# Substitutions in a minibinder against a cupin domain-containing protein

Target sequence: MAQEYIKFNDTIIHQPDEFSESFASTSTNDSGRTQDGVAHNTFMFTVENFSFKATHMHPWESAQIMQMIVGQQRFKAHYFSPYYGAWRDDYFYVSQGSISAKTLELGAEDLTDLSFNMICINPL

Starting minibinder: NSLIQGLPFKLILPDEDGEEEEVELEDFLELKEGDEESTSKKLEKVRDRLIEHLKEAFKDSKNPKHRERAKEFILYIFKAMINQAKKNEAQ

Computed backbone of the complex, before any changes:
Amino acid sequence: MAQEYIKFNDTIIHQPDEFSESFASTSTNDSGRTQDGVAHNTFMFTVENFSFKATHMHPWESAQIMQMIVGQQRFKAHYFSPYYGAWRDDYFYVSQGSISAKTLELGAEDLTDLSFNMICINPL
Amino acid sequence: NSLIQGLPFKLILPDEDGEEEEVELEDFLELKEGDEESTSKKLEKVRDRLIEHLKEAFKDSKNPKHRERAKEFILYIFKAMINQAKKNEAQ
Repeated sequence: MAQEYIKFNDTIIHQPDEFSESFASTSTNDSGRTQDGVAHNTFMFTVENFSFKATHMHPWESAQIMQMIVGQQRFKAHYFSPYYGAWRDDYFYVSQGSISAKTLELGAEDLTDLSFNMICINPL
Repeated sequence: NSLIQGLPFKLILPDEDGEEEEVELEDFLELKEGDEESTSKKLEKVRDRLIEHLKEAFKDSKNPKHRERAKEFILYIFKAMINQAKKNEAQ
């Protein structure tokens, strides 16, 4: 039985310290009644959100991840979905995040932290 | 718009006193209506503008290596992004 790793674009990346699922459900504001008096409820859809946090990365590790998520409409992730109870592939985008340097001292080893939210393009 | 062409990320660097300096990468990204500039060229401009910003911010630093390390950090982060953008453009 092979060990599973999180992958972006089929590439194993530095595994995160945090990968936490949340859900976003959205309804539209176009609800209303027709002339026959029937209410038309807004369609709701739900997508998986994940909070990704990786720490103590070398700059080239954080740069690899940034290359896959910055300036792209979407990227492929191989991930464990608690909702599906399984490892799966789907497409995500990043809405915001941060990258920090631990120190600017020469010779420091743990140089960067990276965090972002990744939002699934496809509803559940 | 900015979410499609350049992800809004905060760059956080410590100053000489260890206090965090926060820089929005999007602030250095220019988007023009009708401009077909490639993603790699936009990223190169952001990289260069950030380096110029840091040169001025740390101009009088008591630690002369602070500016060079910030520059090295920016170069590392942007190198991979620019290389990927160029590959996408050359397909």

All structures and changes in binding described here were computed, and none was measured.

## Ala70→Asp

This mutant was inferior by the score. Binder Ala70, in helix 2, had made no consistent contact with the target, yet with aspartate the complex could not be placed reliably. The position may have little room for a larger side chain.

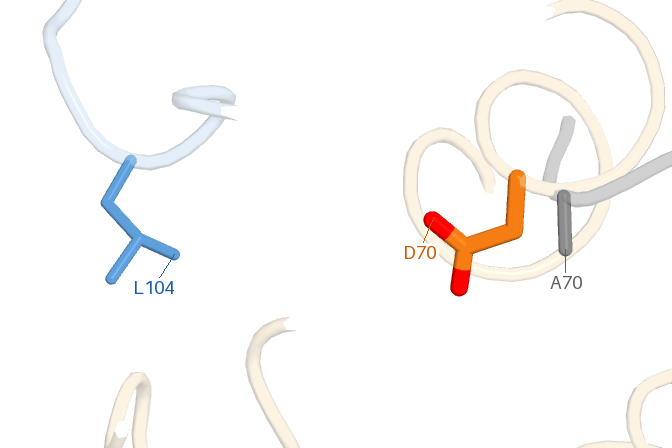
Ala70→Asp near target Leu104, with the old side chain gray, the new one orange and target residues blue. These views use one predicted model apiece and draw its polar contacts as dashes; the description keeps to bonds found in a majority of the models.

## Phe9→Met

Methionine gave a large predicted gain. In the binder's first strand, Phe9 had packed against target Met66, Ile69, Val70, Val94, Gly97, Ser98, Leu114 and Phe116. The pose shifted, and Met9 lay against target Gln96 and formed a backbone hydrogen bond with Gly97.

Binder Gln5 gained hydrogen bonds to the backbone of target Gly71 and Val94, and binder Pro8 reached target Met66, while binder Phe73 left target Ile99. Replacing a rigid ring with a flexible side chain may have let the strand and its preceding loop settle better. This mutant became the parent sequence.

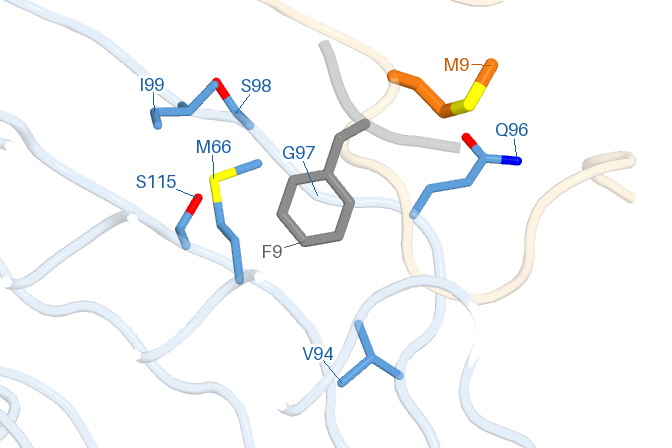
Phe9→Met with target Met66, Val94, Gln96, Gly97, Ser98, Ile99 and Ser115.

## Pro8→Arg

The substitution was predicted to weaken binding greatly. Binder Pro8, in that loop, had rested on target Met66, Gly97, Ser98 and Ile99, whereas arginine only grazed Gln96 and Gly97. Binder Gln5 also lost its hydrogen bonds. Proline restricts the backbone, so it probably helped hold the loop in shape.

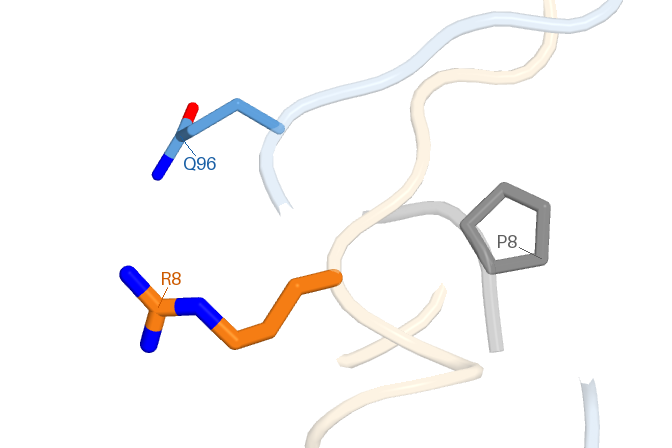
Pro8→Arg near target Gln96, with the old binder laid onto the new pose.

## Lys10→Ile

The predicted effect was negative. Both residues at this binder strand position made backbone hydrogen bonds with target Gly97 and Ile99 and packed against Ser98, so the local contacts did not explain the result. Farther along, binder Pro14 lost contact with target Ala101 and Thr103, and binder Arg69 with target Leu104.

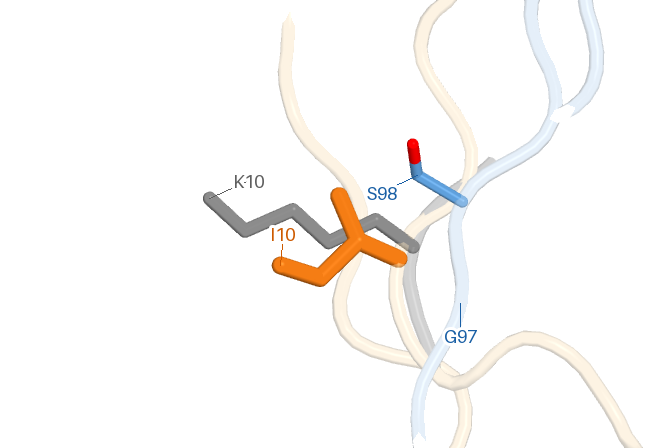
Lys10→Ile with target Gly97 and Ser98.

## Ala70→Ile

Isoleucine was expected to reduce affinity sharply. In the parent sequence, binder Ala70 just brushed target Leu104, and the mutant had no dependable binding pose. Since a hydrophobic replacement fared poorly as well as a charged one, size seemed the likelier problem.

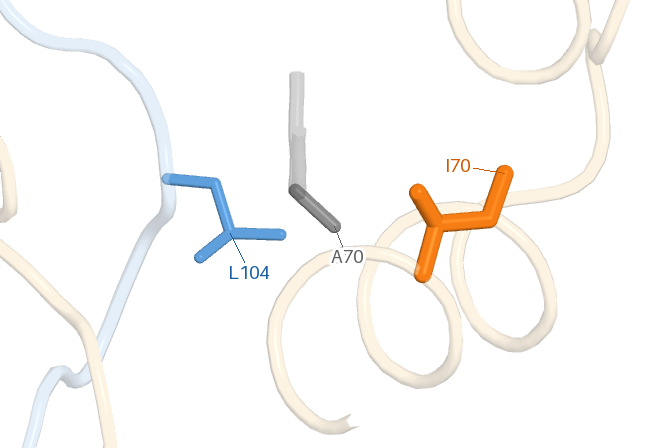
Ala70→Ile near target Leu104, with the mutant laid onto the parent's pose.

## Leu75→Glu

This mutant was superior by the score. Neither residue at this position in binder helix 2 touched the target consistently, so the effect was presumably indirect. Binder Gln5 gained contact with target Tyr93, binder Pro8 a backbone hydrogen bond with target Gly97, and binder Met9 packing against target Met66. Meanwhile, binder Leu7 left target Val70, and Pro8 left target Met66 and Ser98. Glu75 joined Met9 in the parent sequence.

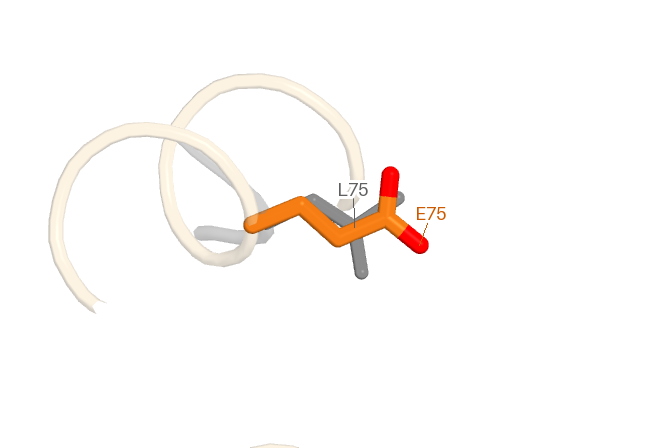
Leu75→Glu, with no target residue close enough to be drawn.

## Pro14→Val

Valine brought a predicted loss. Pro14, in the binder strand, had packed against target Ala101 and Leu104. Valine, which has the backbone NH that proline lacks, formed a backbone hydrogen bond with Ala101 and lay against target Lys102. However, binder Phe73 and Tyr76 lost their contacts with target Leu104 and Leu106, respectively. The new bond apparently did not make up for poorer packing around that target loop.

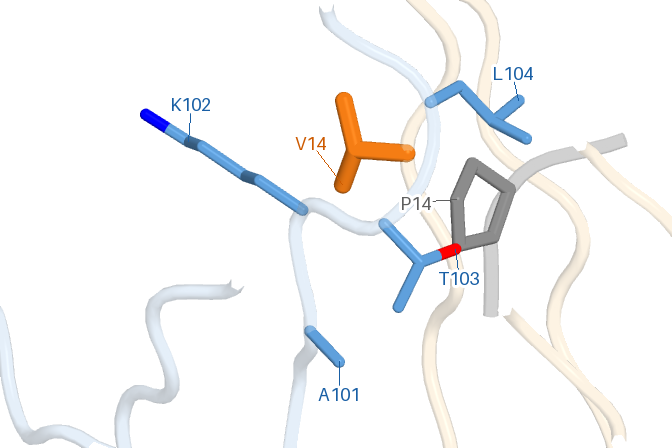
Pro14→Val with target Ala101, Lys102, Thr103 and Leu104.

## Leu13→Val

The predicted effect was strongly negative. Binder Leu13 had reached from the strand to target Leu104, but the shorter valine made no lasting contact. The pose shifted, separating binder Gln5 from target Gln72 and Tyr93 and breaking the bond between binder Pro8 and target Gly97. Leucine may therefore have helped position the whole strand.

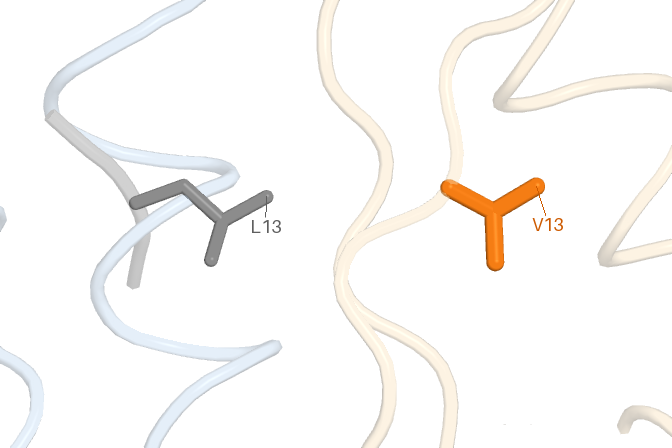
Leu13→Val, with the old binder laid onto the new pose and no target residue close enough to be drawn.

## Pro8→Arg in the Glu75 background

Arginine was again predicted to weaken binding, though less severely. The backbone hydrogen bond from binder Pro8 to target Gly97 disappeared, and arginine only skimmed target Ser95, Gln96 and Gly97. Binder Leu11 also came off target Ile99. This again suggested that proline held the loop in a useful shape.

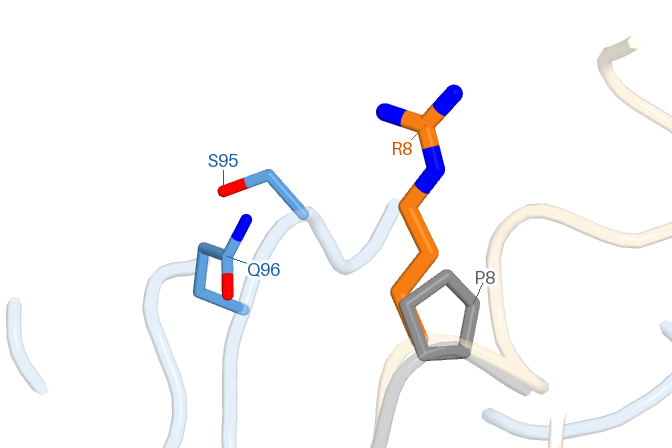
Pro8→Arg with target Ser95 and Gln96.

## Phe73→His

A large predicted loss followed this substitution. From binder helix 2, Phe73 had packed among target Ala101, Leu104, Leu106 and Thr112. With histidine, no reliable pose emerged. Its smaller, more polar ring was probably a poor match for this mostly nonpolar patch.

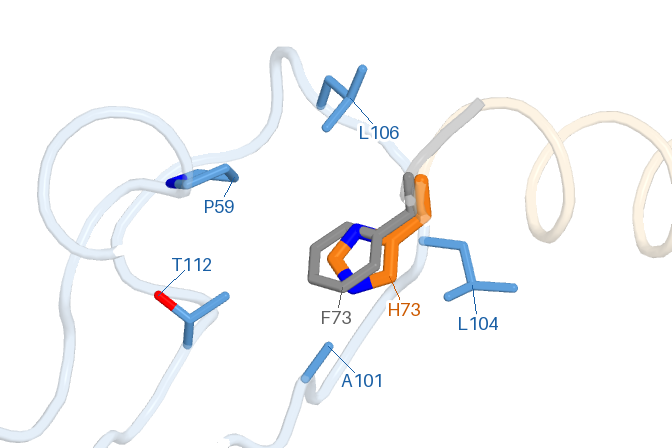
Phe73→His with target Pro59, Ala101, Leu104, Leu106 and Thr112, the mutant laid onto the parent's pose.

## Ile12→Val

Predicted binding was essentially unchanged. Valine kept the binder strand's backbone hydrogen bonds to target Ile99 and Ala101 and its packing against Ser100, although some contacts elsewhere were exchanged. Both side chains are β-branched and suit strands, so the extra carbon appeared dispensable. The parent sequence retained Ile12.

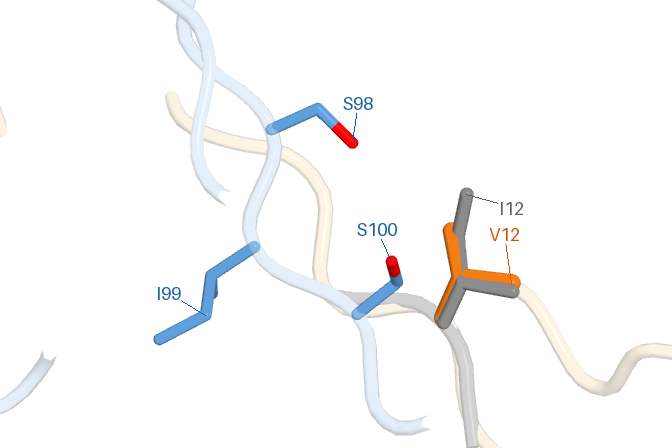
Ile12→Val with target Ser98, Ile99 and Ser100.

## Arg69→His

Histidine was expected to reduce affinity. Arg69, in binder helix 2, had packed against target Leu104 and Glu105 and formed a salt bridge with the latter. The shorter, mostly neutral histidine touched both residues without making the bridge, a plausible reason for the loss. Binder Gln5 also lost its contacts with target Gly71, Gln72 and Tyr93.

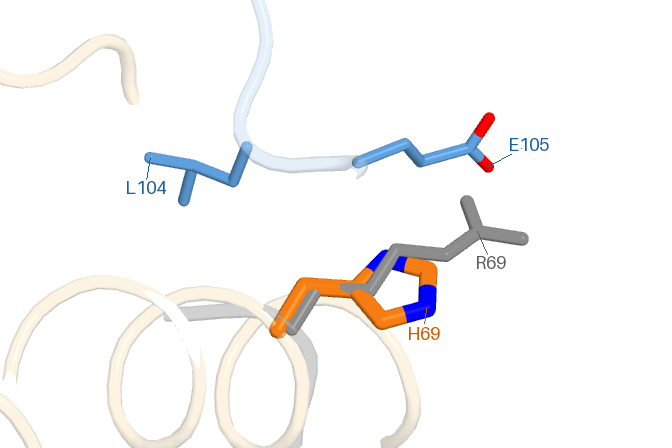
Arg69→His with target Leu104 and Glu105.

## Arg69→Lys

This mutant was about level with the parent sequence by the score. Binder Lys69 still lay against target Leu104, and it formed a salt bridge with target Asp110 instead of Glu105. A long, positive side chain seemed able to use either acidic partner. Arg69 was kept.

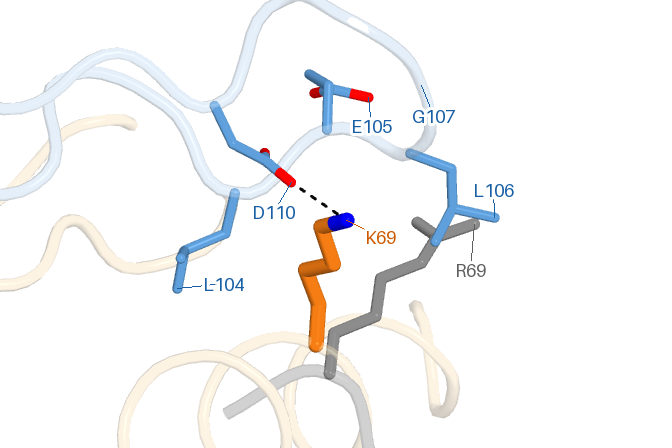
Arg69→Lys with target Leu104, Glu105, Leu106, Gly107 and Asp110.

## Ala70→Glu

Glutamate was predicted to weaken binding markedly. Binder Ala70 had only lightly touched target Leu104, but replacing it once more left the complex without a trustworthy pose. Aspartate, isoleucine and glutamate are all larger than alanine, consistent with crowding at the interface or within the binder.

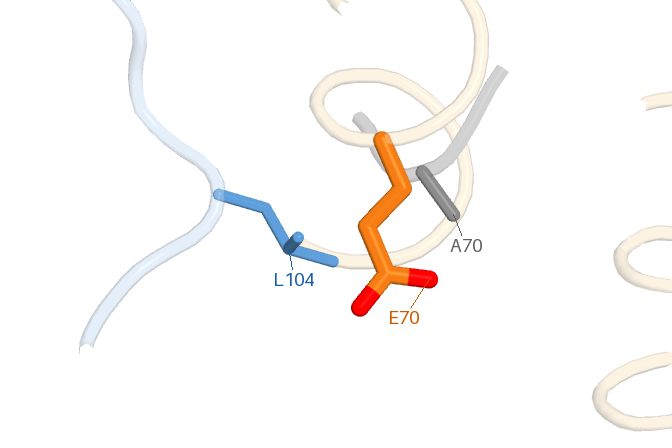
Ala70→Glu near target Leu104, with the mutant laid onto the parent's pose.

## Gly6→Trp

The mutant was far inferior by the score. Gly6, in the binder loop, had made glancing contact with target Ile69, Val70 and Val94. Tryptophan found no stable contact, and neighboring Gln5 lost its hold on target Gly71, Gln72 and Tyr93. The loop may have needed glycine's small size or its backbone freedom.

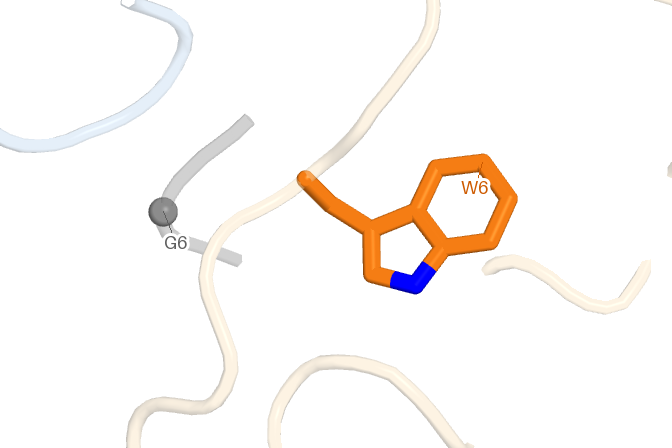
Gly6→Trp, with the old binder laid onto the new pose and no target residue close enough to be drawn.

## Arg69→Glu

Reversing the charge gave a predicted loss. Binder Glu69 still packed against target Leu104, but it put a negative charge beside target Glu105, where arginine had formed a salt bridge. As with histidine, binder Gln5 lost contacts too. Together, the substitutions here suggested a preference for positive charge.

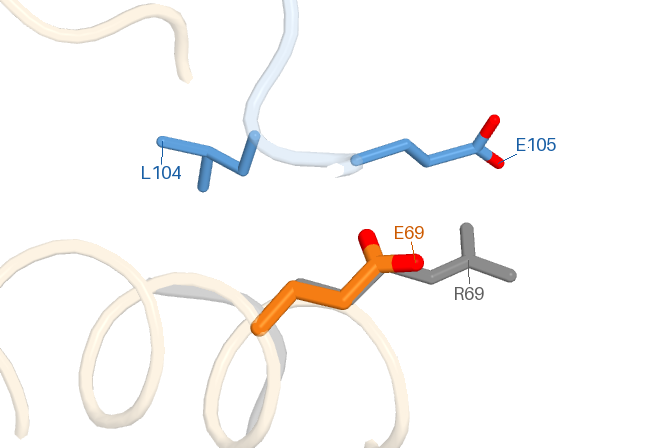
Arg69→Glu with target Leu104 and Glu105.

## What the target wants from a binder

The best design carried Phe9→Met + Leu75→Glu. It had a confidently modelled interface and was expected to bind much more strongly than the starting minibinder.

Final sequence: NSLIQGLPMKLILPDEDGEEEEVELEDFLELKEGDEESTSKKLEKVRDRLIEHLKEAFKDSKNPKHRERAKEFIEYIFKAMINQAKKNEAQ

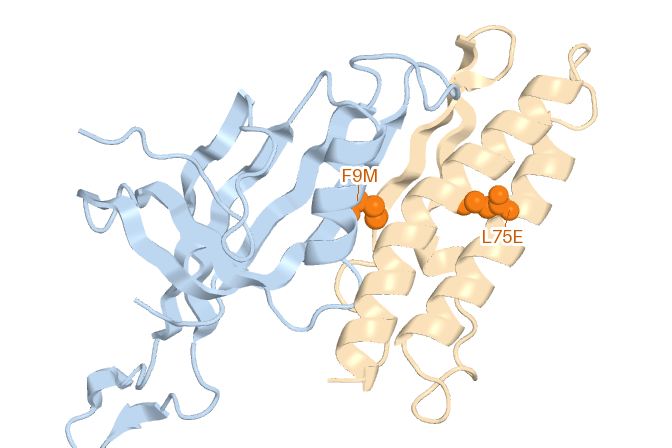
The whole final complex, with the target pale blue, the binder pale orange and the side chains that differ from the start as orange spheres.

The predictions favored a binder strand paired with target Gly97, Ile99 and Ala101 through the backbone of binder residues 8, 10 and 12. Along it, they preferred flexible methionine to phenylalanine at 9, lysine to isoleucine at 10, and Leu13 and Pro14 to valine, while 12 accepted isoleucine or valine. In the preceding loop, they favored Gly6 and Pro8, with Gln5 hydrogen-bonded to target Gly71 and Val94.

In binder helix 2, they favored a nonpolar ring at 73 against target Leu104 and Leu106, arginine or lysine at 69 near target Glu105 and Asp110, small alanine at 70, and glutamate over leucine at the noncontacting position 75. Binder Tyr76, Ile77, Ala80 and Met81 covered the target's helical surface around Ala63 and Met66, but were not varied.

By these predictions, the main things to avoid were bulk at binder positions 6 and 70, arginine at 8, a shorter side chain at 13, a polar ring at 73, and loss of the positive charge at 69.